# Mutations in a minibinder against YdeL

The target was the HTH gntR-type domain of YdeL, an uncharacterized HTH-type transcriptional regulator from Bacillus subtilis.

Target sequence: IPLYQQLYRYFKENMHRGRIQKGMKLPSKRLLANQLSISQTTVERAYEQLAAEGYIVSKPRSGWFADYH

Starting binder sequence: SYRAKAQELLDFTRLIAEFGILRAGREPDLRFRDLPPEVQQAYKEVFDAFMNGESDDVRNQAFEKLRALHRKNGLDPVDIWAYFAEYIEMQLNQ

Co-folded model of the target and the binder:
């Protein structure tokens, strides 16, 4: 399973479990990539998939936020 | 408050640490207090960068230094977040 899918699934599952609550700010893609010692491209793909599925939203100049229903 | 901010950081740090444990298939071999003193100090610097509201660039620089010190000391970078969570817990229990 590609690493970006593992990260995507992990965040998605923790949103369903309530550990990542609506409105919670996520780390910047650069910071998270450094934190996990993985490529920024990997984090970008995971965030893009989460955003495309409506789990997170980018707010200009503020960053990424959990925004699921 | 300082404690509320540290607790929020801890909660997120634990979430990232759990992901790291899943990837590694194991928990870290050591406890925070067993780490070399220079490594322990680097964790304090990362923590201070977050608590002082430093920019993402400053926080990333602190993490880069921490990763380099892990490598220098033969420590696995996958364990960083578990050790960071332990450090934050220690601060909250003081």
């Amino acid at each position: 399973i590609p690493l970006y899918q593992q990260l995507y699934r992990y965040f998605k599952e923790n949103m369903h479990r309530g550990r990542i609550q609506k409105g919670m700010k996520l780390p910047s893609k650069r910071l998270l990539a450094n934190q996990l010692s993985i490529s920024q491209t990997t984090v970008e793909r995971a965030y893009e998939q989460l955003a495309a599925e409506g789990y997170i939203v980018s707010k200009p100049r503020s960053g990424w936020f959990a925004d699921y229903h | 408050s300082y404690r509320a901010k540290a607790q929020e950081l801890l909660d997120f740090t634990r979430l990232i640490a759990e992901f790291g444990i899943l990837r590694a298939g194991r928990e870290p071999d050591l406890r925070f207090r067993d780490l070399p003193p220079e490594v322990q100090q680097a964790y304090k610097e990362v923590f201070d960068a977050f608590m002082n509201g430093e920019s993402d660039d400053v926080r990333n620089q602190a993490f880069e230094k921490l990763r380099a010190l892990h490598r220098k000391n033969g420590l696995d970078p996958v364990d960083i977040w578990a050790y960071f969570a332990e450090y934050i817990e220690m601060q909250l229990n003081q």

Every structure described here, and every gain, loss or lack of change, was computed rather than measured.

## Step 1: tyrosine in place of Phe63, leucine in place of Pro77

The starting binder, the first parent, could not be placed reliably on the target, so the contacts of its Phe63 (helix 3) and Pro77 (helix 4) were unknown. The short version for this pair: likely no change in binding. The added hydroxyl and more flexible backbone left the placement uncertain.

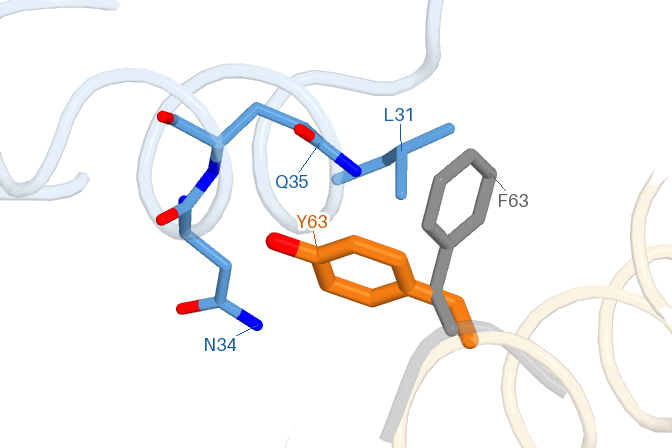
Tyrosine (orange) in place of Phe63 (gray), with target Leu31, Asn34 and Gln35 (blue) and the parent overlaid on the new pose. Here and below, any dashes link polar atoms that lie close in one sampled model; the text goes by what most predictions agree on, which may be fewer bonds.

## Step 2: tryptophan in place of Leu15, tyrosine in place of Arg23

Both mutations put aromatic rings on binder helix 1, at positions without known partners. Owing to the pair, the modelled complex weakened. No dependable structure emerged to show why.

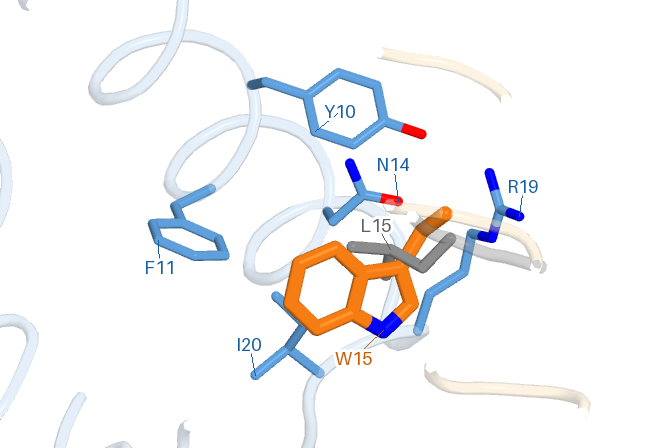
Tryptophan in place of Leu15, with target Tyr10, Phe11, Asn14, Arg19 and Ile20.

## Step 3: tyrosine in place of Arg23, leucine in place of Arg67

Binder helices 1 and 3 each lost a positive residue whose contacts were undefined. Under these mutations, predicted affinity held steady. The binding geometry remained unresolved, and the parent was retained.

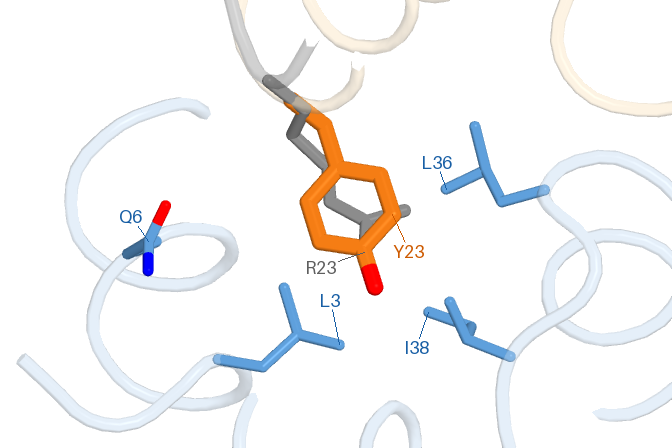
Tyrosine in place of Arg23, with target Leu3, Gln6, Leu36 and Ile38.

## Step 4: methionine in place of Phe19, threonine in place of Pro77

The binder gave up an aromatic ring in helix 1 and a proline in helix 4, neither with assignable contacts. In short, binding was likely worse. The variant had no trustworthy placement, and neither mutation could be singled out.

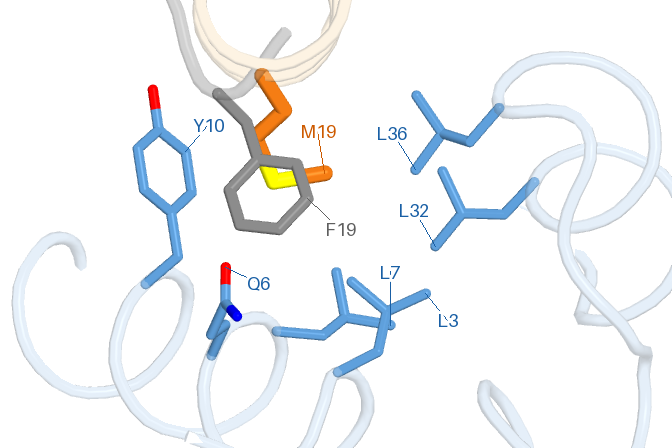
Methionine in place of Phe19, with target Gln6, Leu7, Tyr10 and Leu36.

## Step 5: glutamine in place of Leu15, threonine in place of Phe19

Two hydrophobic residues of binder helix 1, their partners still unknown, became polar. Owing to these mutations, the predicted complex weakened. Lost nonpolar surface was a possible cause, although the model was too uncertain to show it.

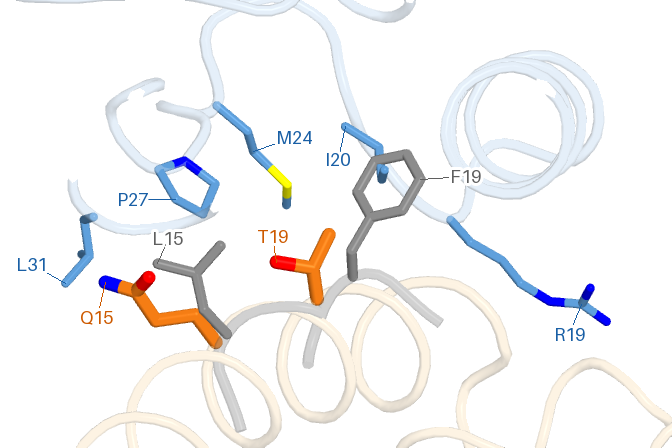
Glutamine in place of Leu15 and threonine in place of Phe19, with target Arg19, Ile20, Met24 and Pro27 and the parent overlaid on the new pose.

## Step 6: tyrosine in place of Ile16, isoleucine in place of Phe19

This pair in effect moved an aromatic ring one turn along binder helix 1, between positions with no established contacts. Under the exchange, computed affinity went down. Again there was no reliable interface to interpret.

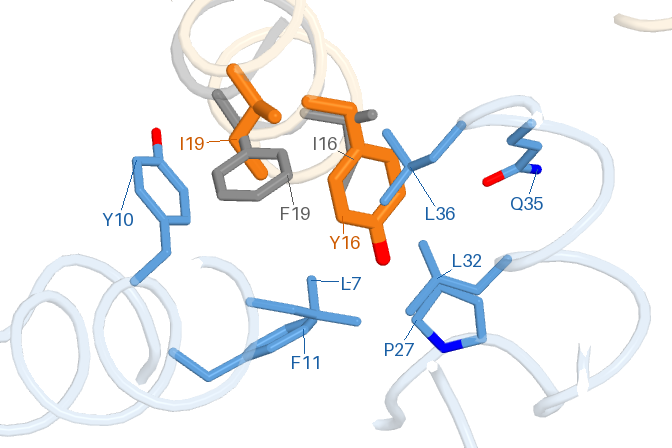
Tyrosine in place of Ile16 and isoleucine in place of Phe19, with target Leu7, Tyr10, Phe11, Leu32 and Leu36.

## Step 7: lysine in place of Arg59, tyrosine in place of Phe63

Both residues sat in helix 3 of the still unplaced starting binder. The short version for these conservative mutations: likely better binding. The variant became the parent.

A credible interface now appeared. Binder Lys59 rested against target Leu31, while binder Tyr63 lay against target Asn34 and Gln35 and hydrogen-bonded to the Asn34 backbone. Lysine's flexible methylene chain may have suited the leucine, and tyrosine offered a donor that phenylalanine lacks, but this step did not separate their effects.

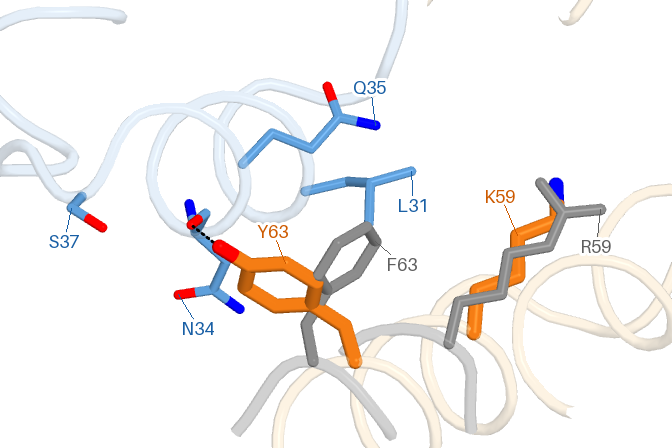
Lysine in place of Arg59 and tyrosine in place of Phe63, with target Leu31, Asn34, Gln35 and Ser37.

## Step 8: methionine in place of Asn60

Binder Asn60, in helix 3, had touched target Leu31 and hydrogen-bonded to target Asn34. Owing to the methionine, the modelled complex strengthened, and the mutation was carried forward.

Met60 lay across target Arg30, Leu31 and Asn34, and binder Asp56 also reached that leucine. The broader packing apparently outweighed the loss of hydrogen bonds from binder positions 60 and 63 to target Asn34.

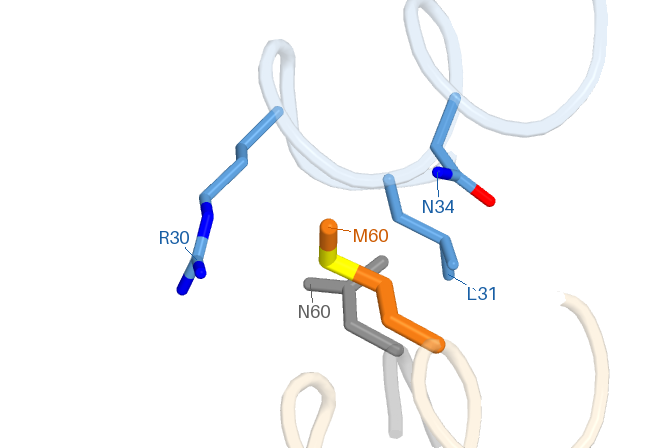
Methionine in place of Asn60, with target Arg30, Leu31 and Asn34.

## Step 9: glutamate in place of Met60, glutamine in place of Trp81

Binder Met60 had covered target Arg30, Leu31 and Asn34. Trp81, in binder helix 4, had leaned on target Gln35 and hydrogen-bonded to its backbone. Under the two mutations, predicted affinity went up sharply, giving a new parent.

Glu60 kept methionine's neighbors and added a salt bridge to target Arg30, while Gln81 preserved tryptophan's contacts with less bulk. Binder Ile16 gained contact with target Gln35, whereas binder Phe12, Asp56 and Arg67 let go of target Phe11, Leu31 and Ser37, respectively. Charge pairing, an easier fit at position 81, or both could have contributed.

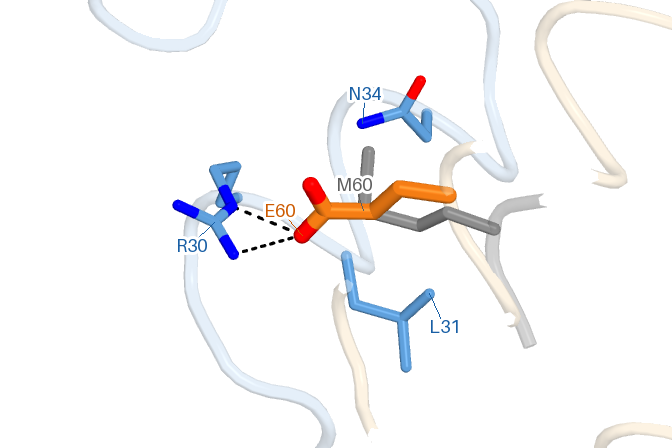
Glutamate in place of Met60, with target Arg30, Leu31 and Asn34.

## Step 10: leucine in place of Ile16, asparagine in place of Glu60

Binder Ile16 had sat against target Leu32, Gln35 and Leu36, and binder Glu60 had paired with target Arg30. In brief, binding was likely better, and both mutations passed into the parent.

Leu16 kept isoleucine's partners and also reached target Phe11. The restored Asn60 traded the salt bridge for a hydrogen bond to target Asn34. Leucine branches farther from the backbone and favors helices, so it may have fitted this hydrophobic patch better, though it was never tested alone.

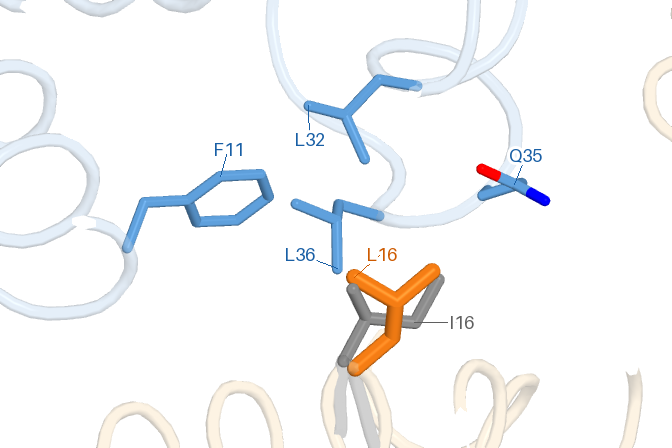
Leucine in place of Ile16, with target Phe11, Leu32, Gln35 and Leu36.

## Step 11: phenylalanine in place of Tyr63

Binder Tyr63 had lain over target Leu31, Asn34 and Gln35. With its hydroxyl removed, the modelled complex stayed about as stable as before, and the parent was kept.

Phe63 touched the same residues, suggesting that the ring sufficed. This hinted that binder Lys59 had mattered in step 7, although the surrounding sequence had since changed.

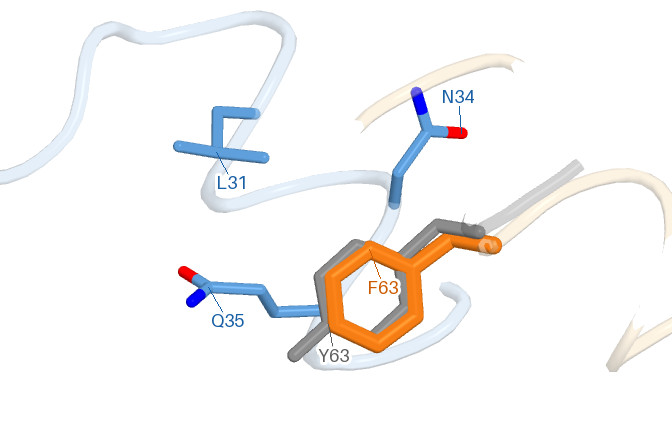
Phenylalanine in place of Tyr63, with target Leu31, Asn34 and Gln35.

## Step 12: tryptophan in place of Phe50, tyrosine in place of Glu64

Binder Phe50 (helix 2) had touched target Leu31, and binder Glu64 (helix 3) had formed a salt bridge with target Arg30. Under these mutations, expected affinity held steady, and neither was adopted.

Trp50 still met only target Leu31, while Tyr64 settled against target Asn34. New packing may have offset the lost charge pair, or both changes may have mattered little.

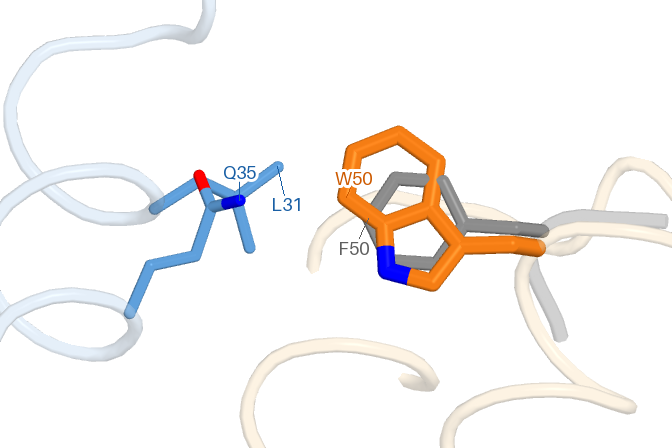
Tryptophan in place of Phe50, with target Leu31 and Gln35.

## Step 13: tyrosine in place of Leu15, leucine in place of Phe19

Binder Leu15 had nestled among target Tyr10, Asn14, Arg19 and Ile20, its backbone hydrogen-bonded to that tyrosine. Binder Phe19 had contacted target Gln6, Leu7, Tyr10 and Leu36. The short version for this pair: likely far worse binding.

The binder could no longer be placed with confidence. Both sites around target Tyr10 may have required a particular shape, although either mutation could have caused the loss.

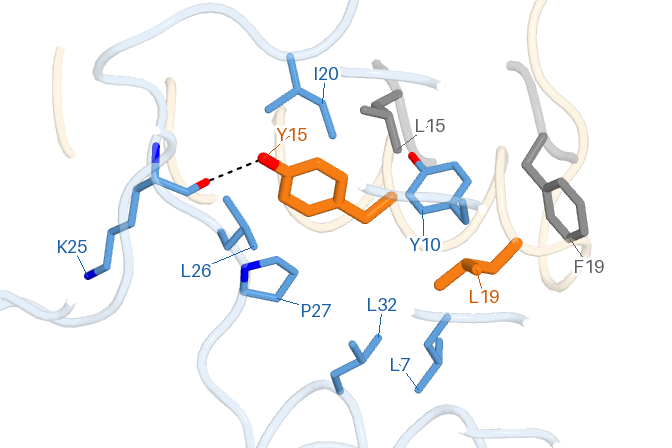
Tyrosine in place of Leu15 and leucine in place of Phe19, with target Leu7, Tyr10, Ile20 and Leu32 and the parent overlaid on the new pose.

## Step 14: tryptophan in place of Leu15, serine in place of Gln81

Binder Leu15 had occupied the site beside target Tyr10, and binder Gln81 had both touched and hydrogen-bonded to target Gln35. Owing to these mutations, the predicted complex weakened greatly.

Trp15 reached target Phe11 and hydrogen-bonded to target Asn14, but left target Arg19. Ser81 kept the hydrogen bond without the packing. Binder Leu16 lost target Phe11 and Leu32, suggesting that the bulky indole disturbed its neighbor. New contacts from binder Glu18 to target Tyr10 and from the binder's Pro77 backbone to target Ser37 did not compensate.

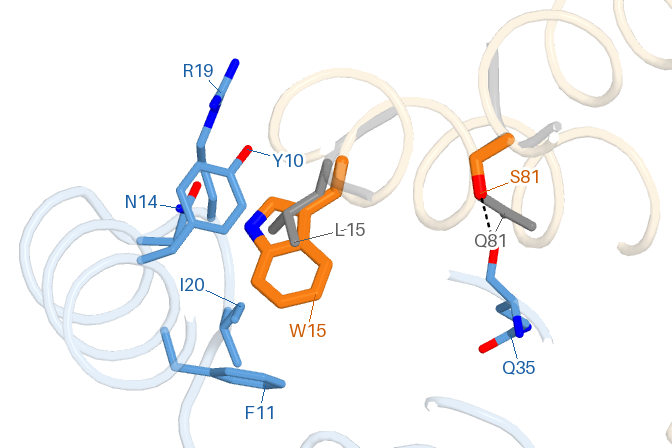
Tryptophan in place of Leu15 and serine in place of Gln81, with target Tyr10, Phe11, Asn14 and Gln35.

## Step 15: glutamate in place of Leu15

This mutation put a charge where binder Leu15 had met target Tyr10, Asn14, Arg19 and Ile20. Under it, computed affinity went down steeply, and the parent stood.

No reliable binding geometry remained. Despite the nearby target Arg19, stripping water from a carboxylate beside target Tyr10 and Ile20 was probably too costly.

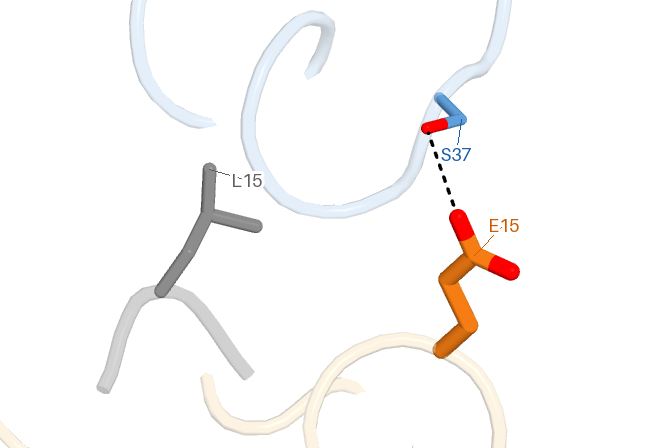
Glutamate in place of Leu15, with target Ser37 and the parent overlaid on the new pose.

## Step 16: valine in place of Asn60, leucine in place of Ile80

Binder Asn60 had touched target Arg30 and Leu31 and hydrogen-bonded to target Asn34. Ile80, in binder helix 4, had only grazed target Gln35 and Ser37. In short, binding was likely unchanged, and the parent was kept.

Val60 retained the packing without the hydrogen bond, Leu80 stayed peripheral, and binder Glu18 met target Tyr10. That hydrogen bond therefore seemed dispensable.

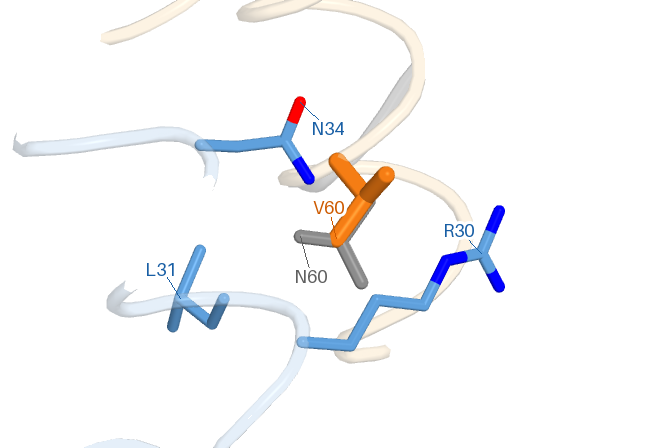
Valine in place of Asn60, with target Arg30, Leu31 and Asn34.

## The resulting design

The best design came from step 10 and was predicted to bind far better than the start. It carried leucine in place of Ile16, lysine in place of Arg59, tyrosine in place of Phe63 and glutamine in place of Trp81.

Final binder sequence: SYRAKAQELLDFTRLLAEFGILRAGREPDLRFRDLPPEVQQAYKEVFDAFMNGESDDVKNQAYEKLRALHRKNGLDPVDIQAYFAEYIEMQLNQ

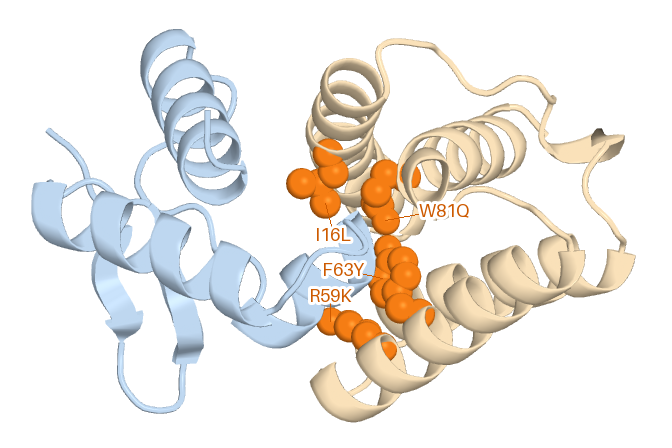
The whole final complex, with the target pale blue, the binder pale orange and side chains that differ from the start as orange spheres.

## What the target wanted from a binder

The predictions favored a closely fitted hydrophobic face on binder helix 1: Leu15 against target Tyr10 and Ile20, Leu16 against target Phe11, Leu32 and Leu36, and Phe19 against target Leu7 and Tyr10.

On binder helix 3, they favored Lys59 beside target Leu31 and either tyrosine or phenylalanine at position 63, over target Asn34 and Gln35. Binder position 60 accepted varied side chains that kept contact with target Arg30 and Leu31. Binder Gln81 supplied both packing and a hydrogen bond at target Gln35. Acidic residues complemented the target's arginines, with binder Glu18 meeting Arg19 and binder Asp57 and Glu64 meeting Arg30, although Glu64 appeared replaceable.

The changes to avoid lay at binder positions 15 and 19. Every variant with a charged, polar or aromatic residue at 15, or without phenylalanine at 19, was predicted to bind worse, though only glutamate at 15 was tested alone.